A nanobody against a Prevotella nucleotidyl transferase domain protein, one mutant at a time

Our target is the polymerase nucleotidyl transferase domain-containing protein from Prevotella.

Here is the target sequence: MTTRMKHTDVFSSIRNVAMKLKPENGKIILFGSQARGDAHENSDWDILVLLDKDKIEVIDHDKFTYPFWELGWEINAMIHPIVYTSKEWSTLSHTSFRDNVELYGIVLC

And here is the starting nanobody, numbered sequentially along the chain: EVQLVESGGRLVRTGGSLRLSCAASGFSISTYDMGWFRQAPGKEREVVAAIRKDGGRTWHADSVKGRFTISRDNAKNTVYLQMNSLKPEDTAVYYCAAARDPSRLMRGADYWGQGTQVTVSS

Here is the predicted structure of the unmutated complex.
């Protein structure tokens, strides 16, 4: 469990966590350089969690971030989850951030 | 001057116990996530345990779960690793680290100690 995993194995591990979390009426999306295909060996794994809720409570945030942080610790990968509501995500329309996620992001569940 | 100083590493027999300490100076650990790492000869450094700055939530690697326990005492500015049921494969230099968030504990930690040697004999 201490050997650095190959890119394909890291992706599969992240997808497995995402599938176990599987937000009701939401999405989990890989974005950033790993999704675009221009990542380096030690590039971060950027994860967006979209929840269909009015407000993110602390317990919701922890539920959807800790499994990814802990995975990163276990497999020696830098995994950065961020959590938005669908409403918050909608307010980012016409930003380069949202456009890039919509264009290059990989939906994991 | 900011420092993290590990102590408590020594030679111990298989099945034995040790408690490692990591004393911080120059900053308060109360605002940092803390972790214990280890590096055996010829291996990459790996995170062994982590503890959140708030709430005290802990995580332990599968290889040590049930045997090792991380804890923190913010009043003493110190983090501990209680190691029970030690095995030869636990032989390593053990480091503590401090980071502003959990993602940074891997390779982006703000402060690292110099390490303490733990050797577990058959």
């Amino acid at each position: 469990m201490t050997t650095r995993m190959k890119h394909t194995d890291v992706f599969s591990s992240i997808r497995n966590v995402a599938m176990k979390l599987k937000p009701e009426n939401g999405k989990i999306i890989l974005f950033g350089s790993q999704a675009r295909g221009d990542a380096h060996e030690n590039s971060d794994w950027d994860i967006l969690v979209l929840l269909d809720k009015d407000k993110i409570e602390v317990i919701d945030h922890d539920k959807f971030t800790y499994p990814f942080w802990e995975l990163g610790w276990e497999i020696n990968a830098m995994i950065h989850p961020i959590v938005y509501t669908s409403k918050e995500w909608s307010t980012l329309s016409h930003t380069s951030f949202r456009d890039n996620v919509e264009l290059y992001g990989i939906v994991l569940c | 001057e900011v420092q993290l100083v590990e102590s408590g590493g020594r030679l111990v027999r298989t099945g034995g116990s040790l408690r490692l300490s990591c004393a911080a100076s120059g900053f308060s650990i109360s605002t940092y996530d803390m972790g214990w790492f280890r590096q055996a000869p010829g291996k990459e450094r790996e995170v062994v345990a982590a503890i959140r700055k708030d709430g005290g939530r802990t995580w332990h690697a599968d290889s040590v779960k049930g045997r090792f326990t991380i804890s923190r005492d913010n009043a003493k500015n110190t983090v501990y690793l209680q190691m029970n049921s030690l095995k030869p494969e636990d032989t390593a230099v053990y480091y503590c680290a401090a980071a502003r968030d959990p993602s940074r504990l891997m390779r982006g930690a703000d402060y690292w100690g110099q390490g303490t040697q733990v050797t577990v004999s058959s």

Every structure and effect you will see is a computed prediction, and none has been confirmed by experiment.

We begin with W59D, in the binder's CDR2, and the model says it greatly weakens the interface. In the starting design, our incumbent, Trp59 lies against Glu70, Trp73 and Glu74 on a target helix. With aspartate there, the nanobody cannot be placed with confidence. We can infer why: a broad ring is gone, and a negative charge arrives beside two glutamates. We keep the tryptophan.

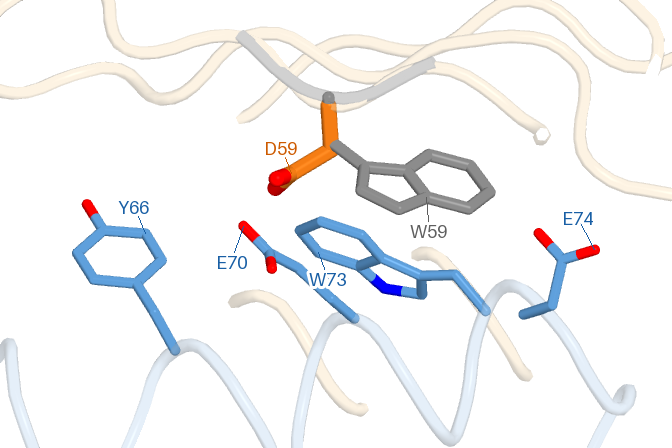
W59D is laid onto the incumbent's pose, with the old side chain in gray, the new one in orange, and target Tyr66, Glu70, Trp73 and Glu74 in blue. These views use one predicted model apiece and draw its polar contacts as dashes; the text counts only contacts that most of the models share.

For P102I, in CDR3, the predicted outcome is a large loss of affinity. Pro102 rests on the target's Trp69 and Trp73, with a backbone hydrogen bond to Trp73, while the mutant has no reliable binding position. Proline restricts the backbone and offers a compact ring that sits well on aromatic faces. Isoleucine is also hydrophobic, but it probably cannot supply that shape, so Pro102 stays.

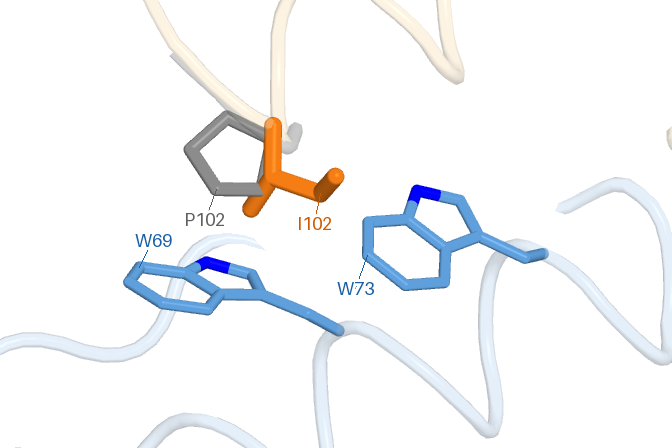
P102I is laid onto the incumbent's pose beside target Trp69 and Trp73.

R107G, when placed in the incumbent's CDR3, leaves predicted binding about where it was. Arg107 leans on target Met78, which glycine only grazes. Nearby, the binder's Met106 picks up target Ala77, while its Leu105 lets go of Trp73. The arginine seems to contribute little here, but removing it brings no benefit, and the incumbent stands.

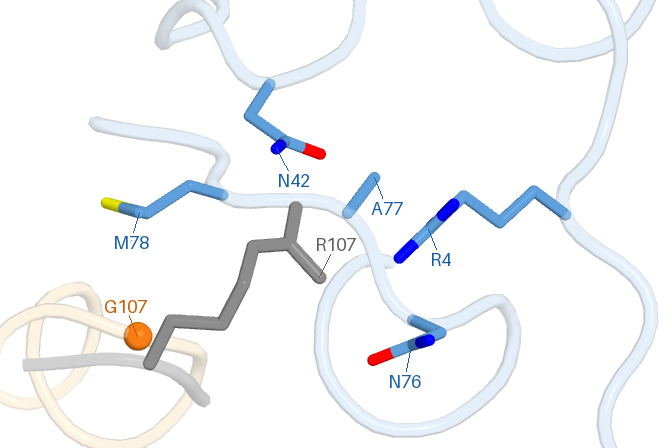
R107G is shown with target Arg4, Asn42, Asn76, Ala77 and Met78.

Introducing A50W/M106F is expected to lower binding sharply. Ala50 in CDR2 and Met106 in CDR3 both touch target Trp73, and the methionine also reaches Asn76. With both enlarged, no convincing complex emerges. The new rings may crowd the target's tryptophan, although we cannot say which mutation is responsible. Neither goes forward.

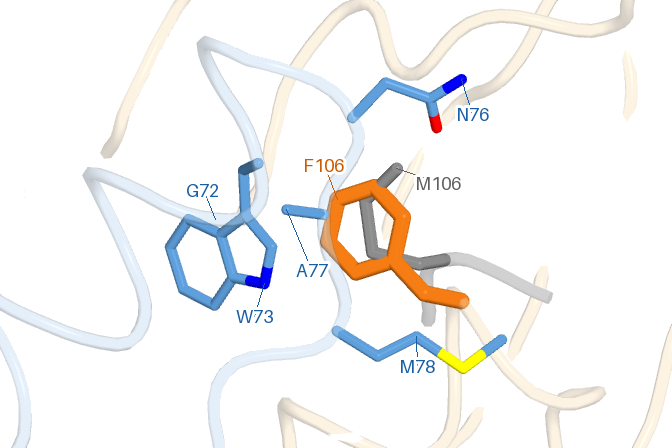
M106F is shown with target Gly72, Trp73, Asn76, Ala77 and Met78.

In our computational screen, M106L is predicted to strengthen binding greatly. Where methionine touched target Trp73 and Asn76, leucine settles against Asn76, Ala77 and Met78, the stretch leading from the helix into a strand. The rest of CDR3 adjusts: Pro102 gains contact with target Tyr66, and Ser103 shifts its packing from His80 to Trp69. A branched, less flexible side chain plausibly seats this loop better than methionine does. This mutant becomes the incumbent.

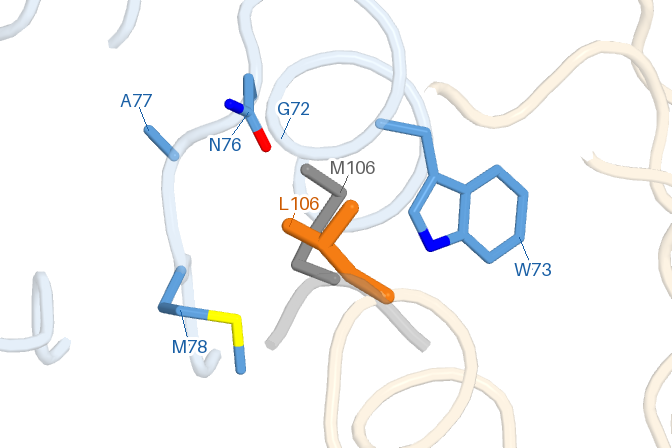
M106L appears among target Gly72, Trp73, Asn76, Ala77 and Met78.

Now take S103T, in CDR3, which the model says weakens the interface. Ser103 lies against target Trp69. Threonine hydrogen bonds to that tryptophan and to the backbone of Ile79, and it touches Met78, Ile79 and His80. Locally that looks attractive. The binder's Leu105 does lose target Trp73, but the contacts do not clearly explain the result. The incumbent keeps its serine.

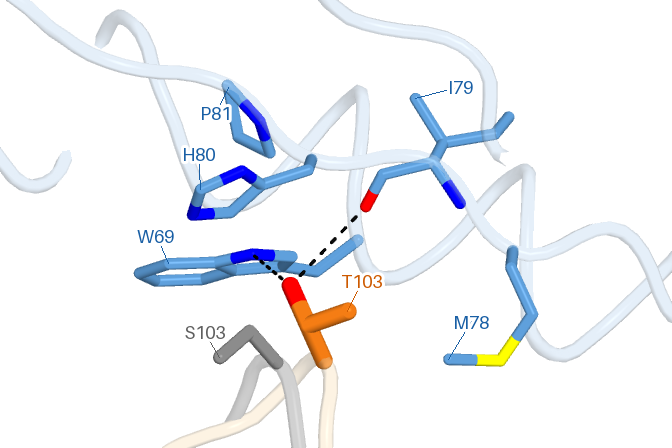
S103T is shown with target Trp69, Met78, Ile79, His80 and Pro81.

For W59H/L106H, the predicted outcome is a gain of affinity. In CDR2, His59 covers the same target residues as tryptophan, Glu70, Trp73 and Glu74, and adds a hydrogen bond to Glu74. In CDR3, His106 keeps leucine's contact with target Asn76 and Met78, reaches Gly72 and Trp73, and hydrogen bonds to the backbone of Gly72 and Ala77. Histidine can both pack and bond, which may suit a surface where nonpolar patches lie beside exposed oxygens.

Other contacts move too. The binder's Asp33 bonds to target Tyr66, its Val47 meets Glu74, and its Arg104 meets Met78. In the framework, Glu44 loses its hydrogen bond to target Asn76, and the binder's Asp62 gives up both a backbone hydrogen bond and a like-charge approach to target Glu74. We cannot divide the credit from this pair alone, and both histidines enter the incumbent.

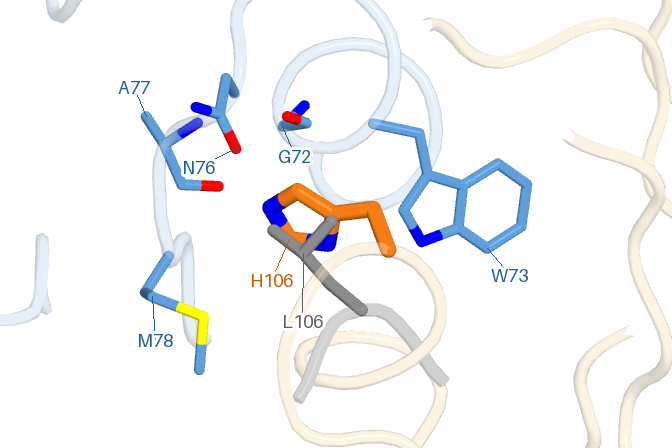
L106H is shown with target Gly72, Trp73, Asn76, Ala77 and Met78.

R52Y, when placed in the incumbent's CDR2, shifts predicted binding very unfavorably. Arg52 forms a salt bridge with the target's own Asp62 and lies against Tyr66. Tyrosine touches Tyr66, Trp69 and Trp73 and bonds to Glu70, but it cannot make a salt bridge. The binder's Asp33 also loses its bond to Tyr66, and His59 its packing against Glu74. Extra aromatic contact apparently does not replace a positive charge beside this acidic surface. We keep Arg52.

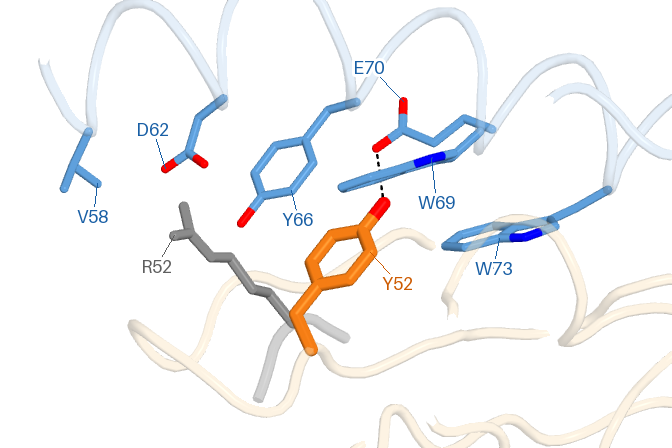
R52Y is shown with target Asp62, Tyr66, Trp69, Glu70 and Trp73.

Introducing L105I/R107T into CDR3 is expected to lower binding steeply. Leu105 rests on target Trp73 and Arg107 on Met78, whereas the mutant cannot be positioned with any certainty. Both new residues branch close to the backbone, which could distort the loop. Since glycine was tolerated at 107, we might suspect the isoleucine, but neither mutation is tested alone. Both are dropped.

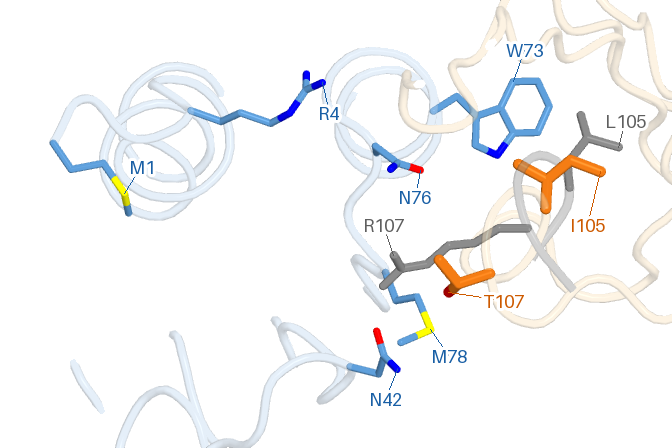
L105I/R107T is shown with target Arg4, Asn42, Trp73, Asn76 and Met78.

In our screen, R52P/R57K, in CDR2, is predicted to weaken binding greatly. Lys57 preserves the arginine's salt bridge to target Glu70 but no longer touches Tyr66. Pro52 still touches Tyr66 but loses the bridge to target Asp62. Elsewhere, the binder's Asp33 loses its bond to Tyr66, and its Arg107 gains Asn76. Proline removes a charge and may strain the backbone, making it the likelier culprit, though the pair cannot prove that. The incumbent is unchanged.

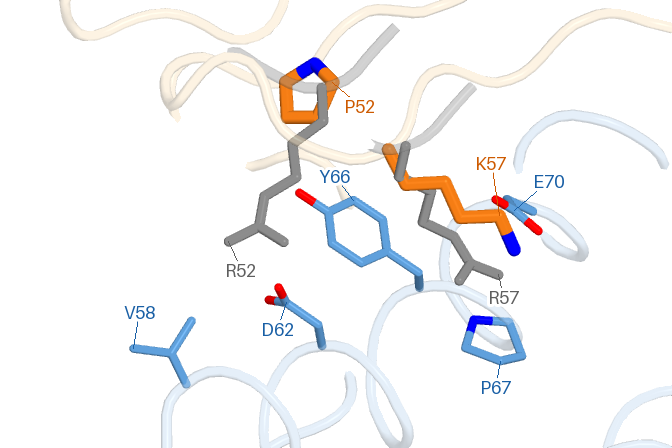
R52P/R57K is shown with target Val58, Asp62, Tyr66, Pro67 and Glu70.

We return to S103T, now alongside the two histidines, and the model says it strengthens the interface. In this incumbent, Ser103 touches and hydrogen bonds to target His80. Threonine bonds to Trp69 and the Ile79 backbone, and lies along the strand from Met78 to His80. The binder's His106 leaves Gly72 and bonds to the Trp73 backbone, its Arg52 replaces Asp33 in bonding to Tyr66, and its Glu44 meets Thr3.

Notice that threonine makes the same contacts as it did earlier, with the opposite outcome. This time Leu105 does not lose target Trp73, so the difference may lie in how the surrounding loop accommodates the added methyl group. Thr103 joins the incumbent.

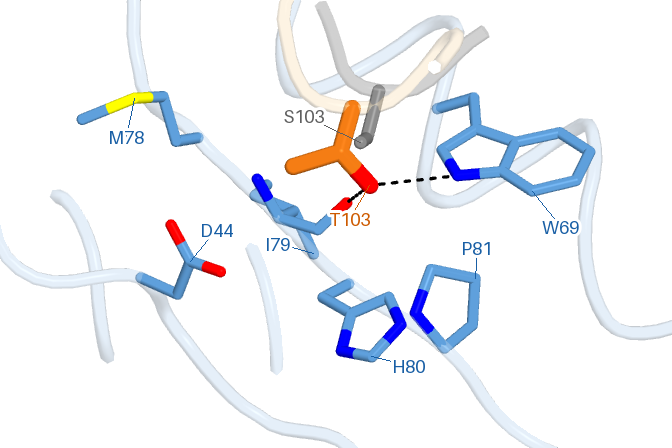
S103T appears among target Asp44, Trp69, Met78, Ile79, His80 and Pro81.

For R107N, the predicted outcome is essentially no change in affinity. By now Arg107 looks busy: it touches target Arg4, Asn76 and Met78, and bonds to Asn42 and the backbone of Glu41. Asparagine merely brushes Asn76 and Met78. Perhaps repulsion from Arg4 offsets what the arginine earns, or perhaps these contacts are simply worth little, as the glycine mutant suggested. Arg107 stays.

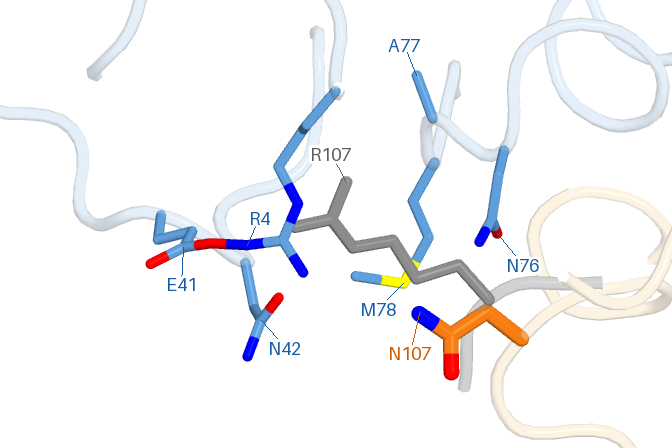
R107N is shown with target Arg4, Glu41, Asn42, Asn76 and Met78.

R57I, when placed in the incumbent, leaves computed binding roughly where it was. Arg57 lies against target Tyr66 and pairs with Glu70, while isoleucine finds no lasting partner. However, the binder's Arg52 takes over the salt bridge to Glu70, and its Asp33 engages Tyr66. The neighbors appear able to cover the loss. With nothing gained, we retain Arg57.

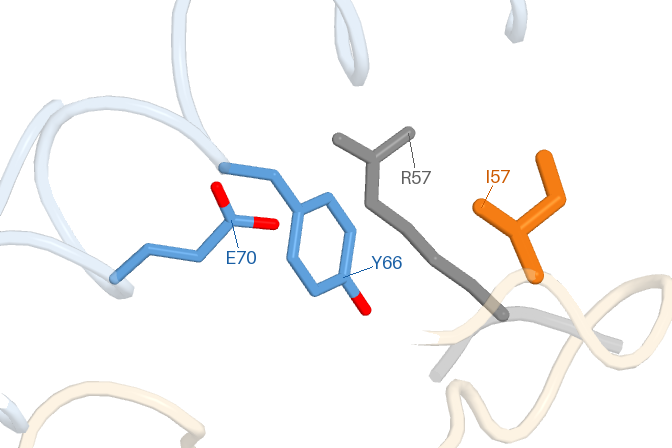
R57I is shown with target Tyr66 and Glu70.

Introducing H59W, which restores the starting residue, is expected to lower binding greatly. Tryptophan lies against target Glu70, Trp73 and Glu74 but lacks histidine's hydrogen bond to Glu74. The binder's Val47 loses that glutamate, and its Asp62 again comes close to it, regaining a backbone bond but bringing like charges together. His106 also loses its bond to the target's Trp73 backbone. This mutant isolates position 59, and it suggests that the smaller, more polar ring fits the acidic helix better in this background. His59 stays.

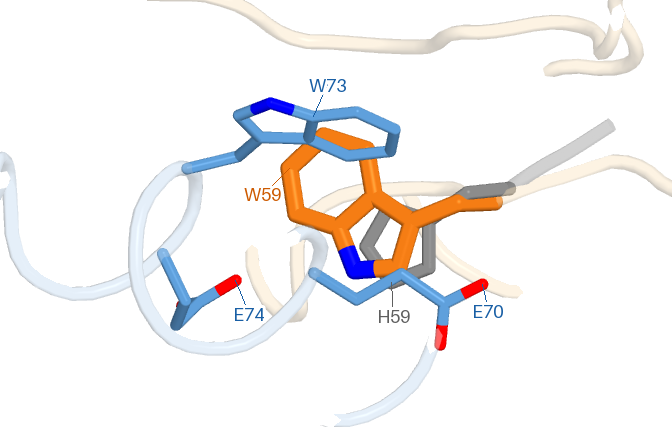
H59W is shown with target Glu70, Trp73 and Glu74.

In our screen, R52K is predicted to leave binding about the same. Arginine touches and hydrogen bonds to target Tyr66. Lysine keeps the packing and forms a salt bridge with target Asp62, while the binder's Asp33 supplies the bond to Tyr66. Set beside tyrosine and proline, this suggests that a long, positively charged side chain is what matters here. The incumbent holds.

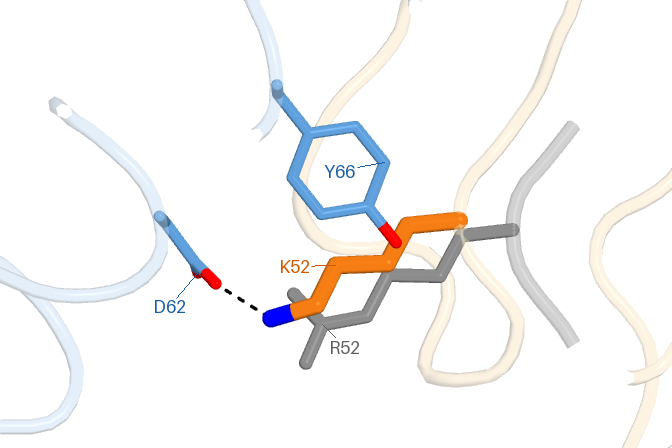
R52K is shown with target Asp62 and Tyr66.

With R57V/H106Y, the model says the interface becomes much weaker. Arg57 engages target Tyr66 and Glu70, and His106 touches Asn76 and bonds to the Trp73 backbone. The mutant yields no trustworthy arrangement. Because isoleucine was tolerated at 57, suspicion falls on tyrosine being too large at 106, although that remains an inference. Neither mutation is kept.

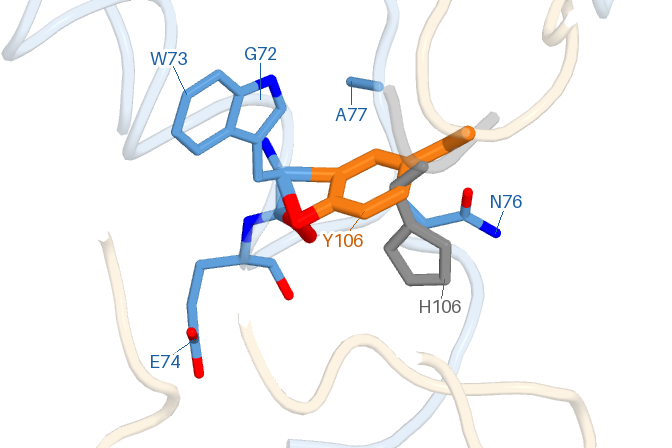
H106Y is shown with target Gly72, Trp73, Glu74, Asn76 and Ala77.

The best design overall therefore carries W59H/S103T/M106H. Its interface is modelled with confidence, and it is predicted to bind far better than the start.

Here is its sequence: EVQLVESGGRLVRTGGSLRLSCAASGFSISTYDMGWFRQAPGKEREVVAAIRKDGGRTHHADSVKGRFTISRDNAKNTVYLQMNSLKPEDTAVYYCAAARDPTRLHRGADYWGQGTQVTVSS

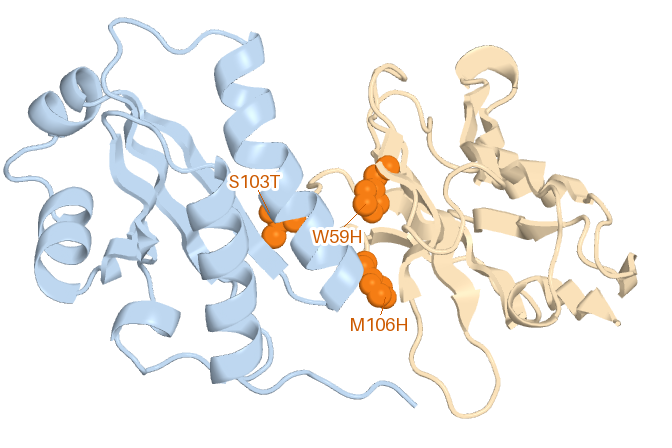
The whole final complex shows the target in pale blue and the binder in pale orange, with the side chains changed by W59H/S103T/M106H as orange spheres.

So what does this target want from a binder? The predictions favor a close fit around its Trp73, supplied by the binder's Val47, Ala50, His59, Pro102 and Leu105. Along the same helix, they favor histidine at 59 to bond with target Glu74, proline at 102 against the tryptophans, and arginine or lysine at 52 beside target Tyr66. Where the helix gives way to a loop and strand, they favor a medium-sized residue at 106, either leucine or, together with His59, histidine. Threonine at 103 is favored with both histidines present, but not with Trp59 and Leu106.

Binder positions 57 and 107 are more forgiving than their contacts suggest. The predictions argue against aspartate at 59, isoleucine at 102 and giving up the positive charge at 52. Less certainly, because those mutations came in pairs, they also discourage large aromatic rings at 50 and 106, and branching near the backbone at 105 and 107.